Scientist: The target is alkylmercury lyase from Mycobacteriaceae, possibly a single domain of it, and the binder is a nanobody.

Target sequence: MRVEILSSSDCPNAAAAHELLVDCLAVLGIDTAIVERVGPFPSPSVLIDGTDVMCPDQPPTGDFCRLDLPTRELIFAALRRAVAAES

Starting nanobody: QVKLEESGGGSVQAGGSLRLSCAASGHIPKGAYMGWFRQVPGKEREGVARINTVFGIPWYADSVRDRFTISQDNAKNTVYLQMNSLKLEDTAIYYCTLRYVDYTSGRRTIDVWGQGTQVTVSS

Backbone model:
Amino acid sequence: MRVEILSSSDCPNAAAAHELLVDCLAVLGIDTAIVERVGPFPSPSVLIDGTDVMCPDQPPTGDFCRLDLPTRELIFAALRRAVAAES
Amino acid sequence: QVKLEESGGGSVQAGGSLRLSCAASGHIPKGAYMGWFRQVPGKEREGVARINTVFGIPWYADSVRDRFTISQDNAKNTVYLQMNSLKLEDTAIYYCTLRYVDYTSGRRTIDVWGQGTQVTVSS
């Protein structure tokens, strides 16, 4: 699986999202590097296999700061689907 | 440290069944992959089956898919491998494994291995 975090340097929530993503991977025992990309993105965006966990039906477009972080539950659900796809 | 204790190996005729067990003890990580590799003498170890202990999602090698079933009992920190319709080619040493990730000083994958149990299939 491919795990990514997209961020912008002007947005304050990237570190919190990164910490949450690390915690989720550790609790699940998933051995995957986090690919960090900085640029003109909705920030922060957590992508699992190229899909935004908060907006799975839409590509991550725009350059703005998100008010909400992805929840642990959304990250777990996306990771569960990714593990199932590899089975 | 995590320790793995394997049981259930032995000899069986082709077409028969065996059930392997692997109990984890000690400082068990919150989430891991647990499963089995097997090794035929003179060949490299190959993955047989594994399960994500949090999601309960199994993976199987193509050679054993539909014949082997991995399951877990999280209350006992134990995984089971039900091996049905055994073939001569399933003869090997079966090693229980536990893999987890330690993030305390970067990303470090930790592999724990059991001592192995012999499975012998005869015609």

Where does it sit?

Colleague: On a largely hydrophobic patch formed by helices around the target's Leu28 and Val83, plus a loop from Gly29 to Asp31. Numbering is sequential along each chain, not an antibody scheme. All structures and outcomes here are computed, not measured.

Scientist: The first step is Tyr103Ile in the binder's CDR3. That tyrosine lies against the target's Val22, Leu25 and Ala26. What happens?

Colleague: Predicted affinity decreases sharply, and no reliable pose emerges. In this starting arrangement, isoleucine probably cannot cover the stretch of helix that the ring spans.

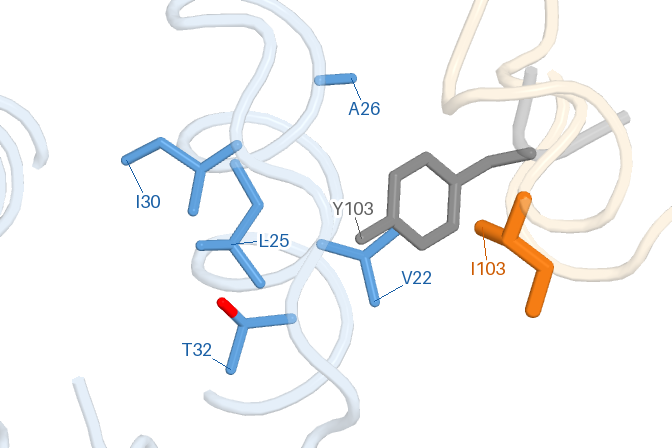
Tyr103Ile near target Val22, Leu25 and Ala26, with the old side chain gray, the new one orange and target residues blue. These views use one predicted model apiece and draw its polar contacts as dashes; the text follows the consensus of the predictions, so the two can differ.

Scientist: In CDR2, Asn52 hydrogen-bonds to the backbone of target Leu28. What about Asn52Ser?

Colleague: It ranks far worse, with its placement uncertain. Serine is polar too, but may be too short to reach that backbone.

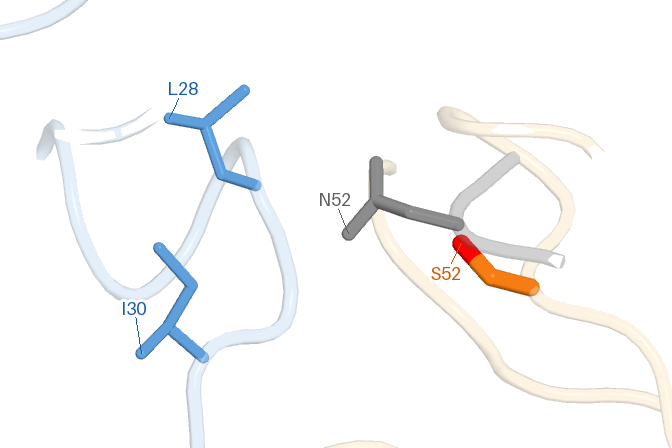
Asn52Ser beside target Leu28 and Ile30.

Scientist: And Asn52Ile, replacing the same hydrogen-bonding residue?

Colleague: That is a much poorer predicted binder, again without a dependable pose. Isoleucine's side chain cannot hydrogen-bond, so the position seems to need both reach and a polar group.

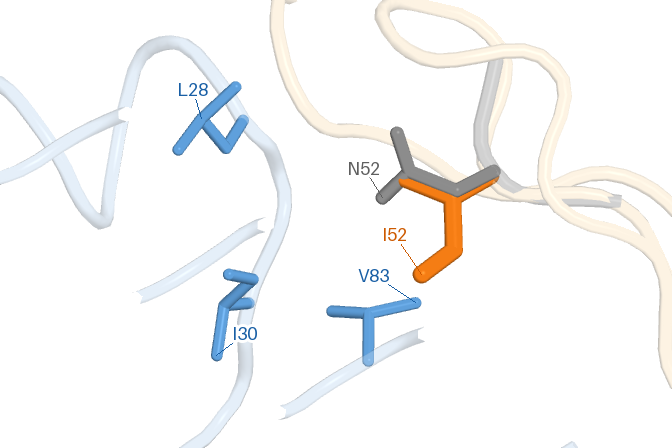
Asn52Ile, overlaid on the earlier pose, near target Leu28, Ile30 and Val83.

Scientist: CDR2's Phe55 nestles among target Leu28, Leu79, Arg80 and Val83, and its backbone hydrogen-bonds to Arg80. How does Phe55Ile fare?

Colleague: It comes out far behind in the prediction, and its position on the target is unresolved. A smaller, branched side chain likely fills this hollow less well than a flat ring.

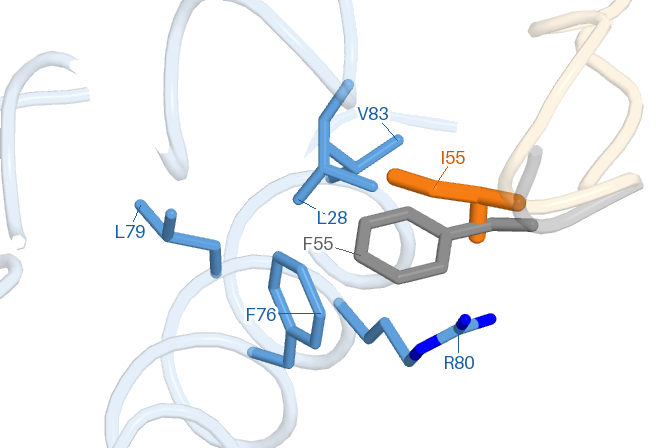
Phe55Ile among target Leu28, Leu79, Arg80 and Val83.

Scientist: Now Gly31Ala, Phe55Thr and Arg107Gly together. Gly31 in CDR1 forms a backbone hydrogen bond with target Val27, and Phe55 fills that hollow. Arg107 in CDR3 makes a salt bridge to target Asp31 and touches Thr32 and Ala33.

Colleague: The variant is predicted to bind much more weakly, with no trustworthy pose. Losing the ring is a plausible cause, but the mutations can't be separated.

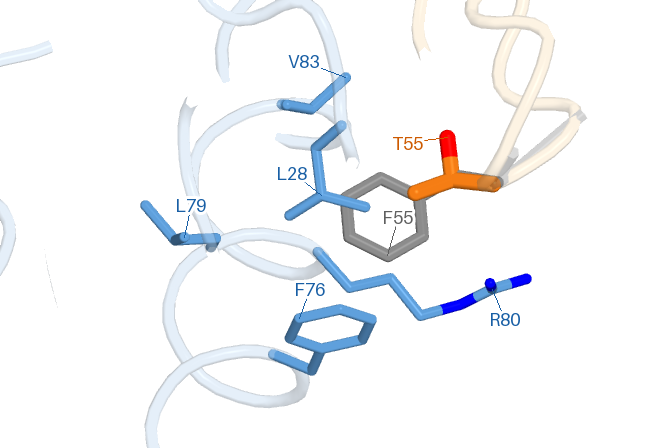
Phe55Thr, overlaid on the earlier pose, among target Leu28, Leu79, Arg80 and Val83.

Scientist: What does Asn52His do, at the residue bonded to target Leu28's backbone?

Colleague: Predicted affinity increases greatly, making this the baseline. Histidine keeps the hydrogen bond and also packs against Leu28, a combination that probably explains the gain. Binder Val101 now meets target Gly29, while binder Tyr33, Tyr103 and Arg107 ease away from Gly29, Leu25 and Ala33, respectively.

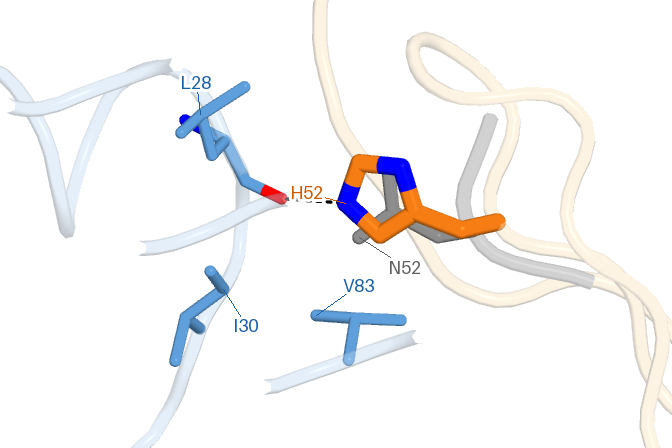
Asn52His with target Leu28, Ile30 and Val83.

Scientist: Next is Gly31His, where the binder's backbone pairs with that of target Val27.

Colleague: It ranks far worse than the baseline. The hydrogen bond disappears and histidine finds no lasting contact. Binder Ala32 settles against target Leu28, but binder Ile57 leaves Arg80. Glycine's small size and flexibility may be what let the backbones meet.

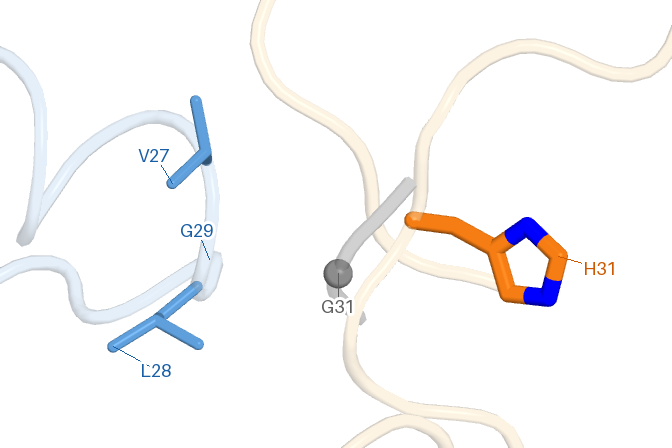
Gly31His near target Val27, Leu28 and Gly29.

Scientist: How about Arg107Asn with Thr109Pro in CDR3? Arg107 now hydrogen-bonds to the backbone of target Thr32, while Thr109 touches and hydrogen-bonds to Asp31.

Colleague: The pair is predicted to bind more tightly and becomes the baseline. Asn107 only grazes target Val22 and Ala26, Pro109 rests on Asp31, and binder Arg99 gains a salt bridge to Asp31. That bridge or a stiffer loop might outweigh the lost hydrogen bonds, though neither mutation is isolated.

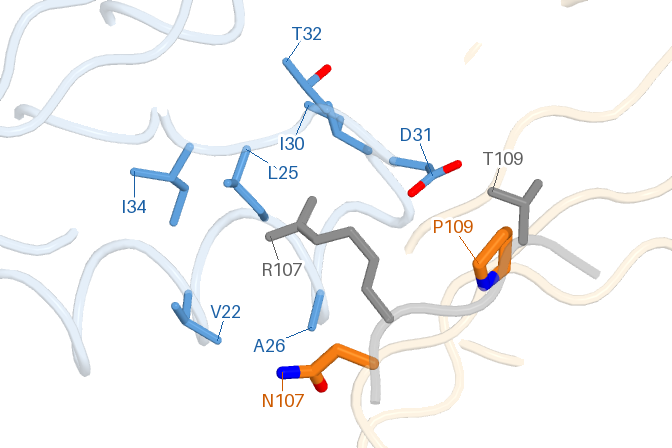
Arg107Asn and Thr109Pro near target Val22, Ala26, Asp31 and Thr32.

Scientist: Then come Val54Phe, Tyr103Ile and Asp111Arg. Val54 in CDR2 contacts target Leu28, Tyr103 by now just brushes Ala26, and Asp111 in CDR3 has no stable contact.

Colleague: Together they come out ahead in the prediction, and all carry forward. Phe54 reaches target Phe76 as well as Leu28, Ile103 and Asn107 both sit against Ala26, and Arg111 stays clear of the target. Broader hydrophobic packing may help, but this step can't apportion credit. Isoleucine is probably acceptable now because tyrosine had already lost most of its contact.

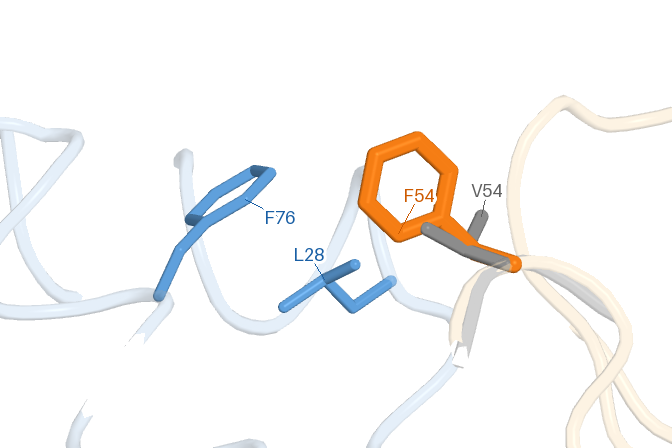
Val54Phe with target Leu28 and Phe76.

Scientist: Ala32 in CDR1 lightly touches target Leu28. What comes of Ala32Pro?

Colleague: A large decrease in predicted affinity. Proline makes no persistent contact, neighboring Gly31 loses its bond to target Val27, and Asn107 comes off Ala26. The constrained backbone likely bends CDR1 out of position.

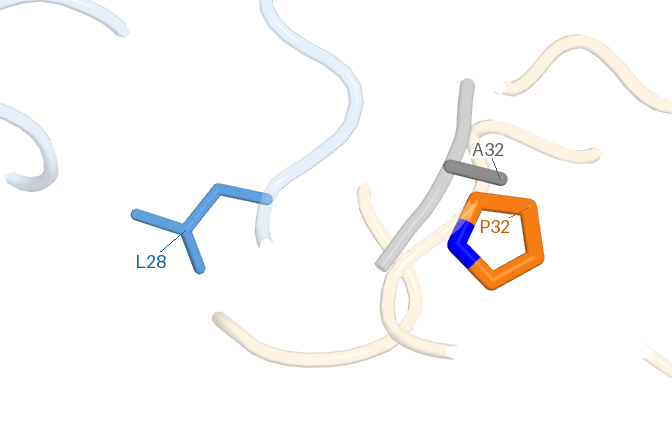
Ala32Pro beside target Leu28.

Scientist: Consider Phe55Leu with Ile57Tyr. Phe55 occupies the hollow by target Leu28 and Leu79, and Ile57, also in CDR2, lies on Arg80, Val83 and Ala84.

Colleague: This is a far poorer predicted binder, with no credible pose. Leucine may underfill the hollow, tyrosine may crowd the helix, or both.

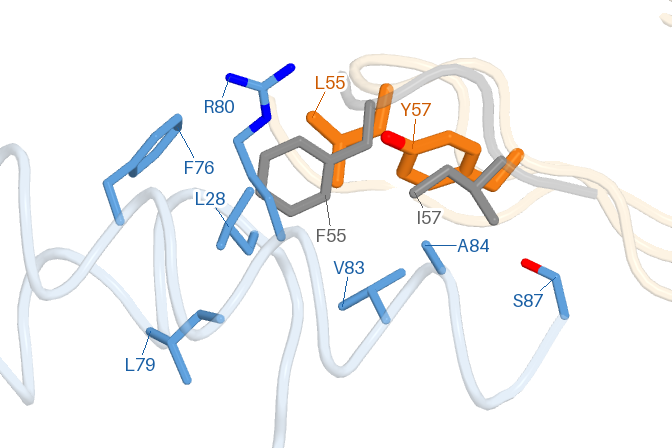
Phe55Leu and Ile57Tyr near target Leu28, Leu79, Arg80, Val83 and Ala84.

Scientist: Ile103 sits against target Ala26. And with Ile103Thr?

Colleague: Predicted affinity is essentially unchanged, and the baseline keeps isoleucine. Threonine touches Ala26 too, suggesting that a compact branched side chain suffices, even a polar one.

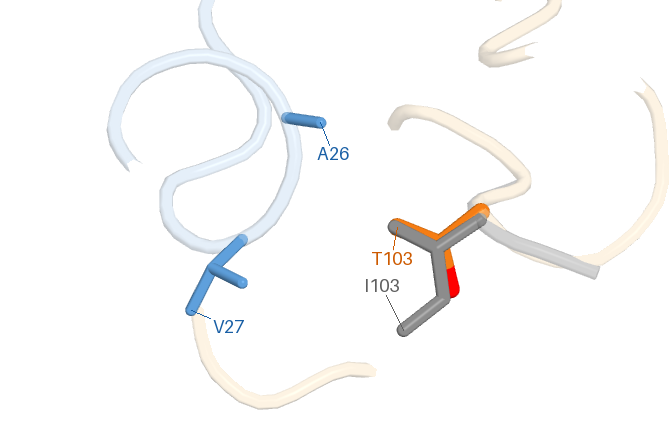
Ile103Thr by target Ala26 and Val27.

Scientist: What about Ile103Y's full-name equivalent, Ile103Tyr, restoring the original residue at that Ala26 contact?

Colleague: It ranks worse. Tyrosine only skims target Ala26, and binder Asn107 loses its packing there. This reversal isolates a benefit of isoleucine in the current baseline, where the reshaped loop seems to suit something smaller than a ring.

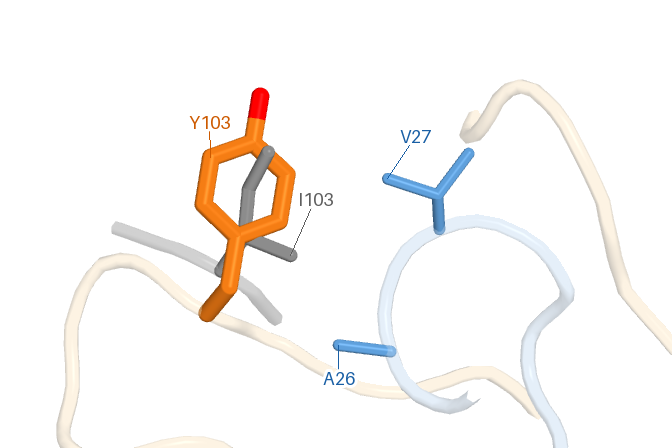
Ile103Tyr by target Ala26 and Val27.

Scientist: Take Ala32Tyr with Tyr33Gly in CDR1. Ala32 brushes target Leu28, and Tyr33 has faint contacts with Met1, Gly29, Ile30 and Val83.

Colleague: The prediction puts them far behind. Tyr32 still only brushes Leu28, and Gly33 holds no steady contact. Such light contacts hardly explain the drop; the loop's shape may be disturbed.

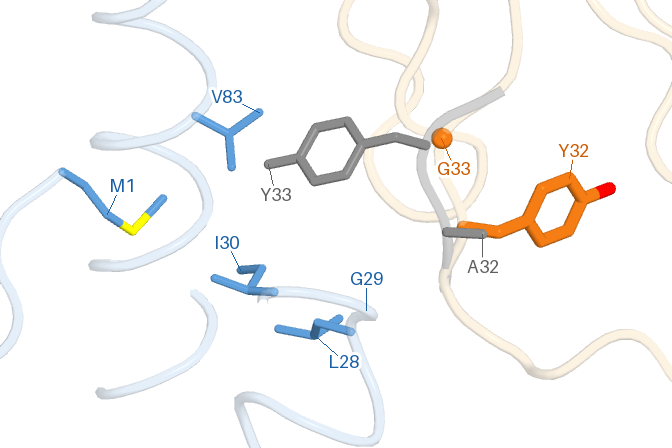
Ala32Tyr and Tyr33Gly near target Met1, Leu28, Gly29, Ile30 and Val83.

Scientist: Now Gly31Ala, Tyr33Arg and Asn107Arg. Gly31 bonds to target Val27's backbone, Tyr33 has those faint contacts, and Asn107 rests on Ala26.

Colleague: The combination is predicted to bind more weakly. Yet Arg33 forms a salt bridge with target Glu86, Arg107 touches Leu25 and Ala26 and hydrogen-bonds to the backbone from Ile30 to Thr32, and Val101 reaches Ile30. Meanwhile, Ala31 packs on Leu28 without the Val27 bond, and His52 stops packing on Leu28. Those central losses may outweigh the additions, though no single mutation can be blamed.

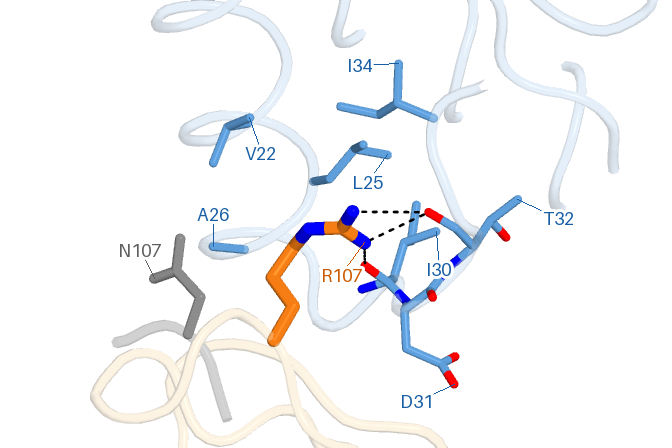
Asn107Arg near target Leu25, Ala26, Ile30, Asp31 and Thr32.

Scientist: What of Tyr33Leu, Arg99Phe and Pro109Lys? Tyr33 grazes the target around Gly29 and Ile30, Arg99 in CDR3 now only brushes Gly29 and Asp31, and Pro109 lies against Asp31.

Colleague: They rank far worse, and the pose becomes uncertain. Phenylalanine may be ill suited beside the acidic Asp31, or the loop may loosen without proline; the cause stays open.

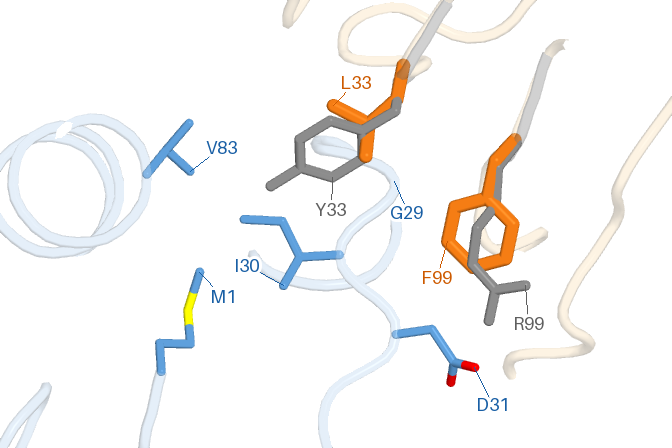
Tyr33Leu and Arg99Phe, overlaid on the earlier pose, near target Gly29, Ile30 and Asp31.

Scientist: And Ile57Glu, where isoleucine covers target Arg80, Val83 and Ala84?

Colleague: Predicted affinity decreases steeply, with no convincing pose. Although Arg80 is nearby, placing a charge against Val83 and Ala84 probably costs more than any pairing could repay.

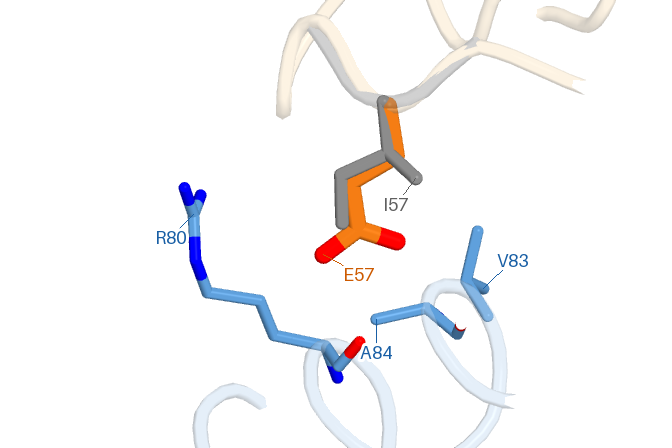
Ile57Glu, overlaid on the earlier pose, near target Arg80, Val83 and Ala84.

Scientist: Which design stands best overall?

Colleague: The one carrying Asn52His, Val54Phe, Tyr103Ile, Arg107Asn, Thr109Pro and Asp111Arg. It is a far better predicted binder than the start, with a confidently modelled interface.

Final nanobody: QVKLEESGGGSVQAGGSLRLSCAASGHIPKGAYMGWFRQVPGKEREGVARIHTFFGIPWYADSVRDRFTISQDNAKNTVYLQMNSLKLEDTAIYYCTLRYVDITSGNRPIRVWGQGTQVTVSS

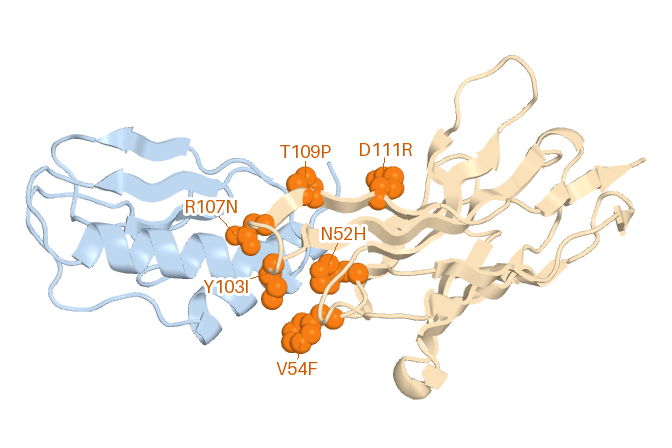
The final complex, with the target pale blue, the binder pale orange and side chains that differ from the start as orange spheres.

Scientist: So what does this target want from a binder?

Colleague: The predictions favor a CDR2 that packs around target Leu28 and the helix from Phe76 to Ala84. Binder position 52 does best with histidine, which both hydrogen-bonds and packs. Position 55 favors phenylalanine and 57 a hydrophobic isoleucine. Phe54 extends the patch, though its own contribution is not isolated.

In CDR1, they favor Gly31, whose backbone meets target Val27. In CDR3, Val101, Ile103 and Asn107 gather on target Ala26, while Pro109 rests on Asp31. Position 103 depends on context: tyrosine at the start, isoleucine or threonine in the final loop.

They disfavor serine or isoleucine at 52, smaller side chains at 55, a negative charge at 57, bulk at 31 and proline at 32. Extra polar contacts around the rim do not appear to make up for disturbing the backbone bond to Val27 and the packing on Leu28.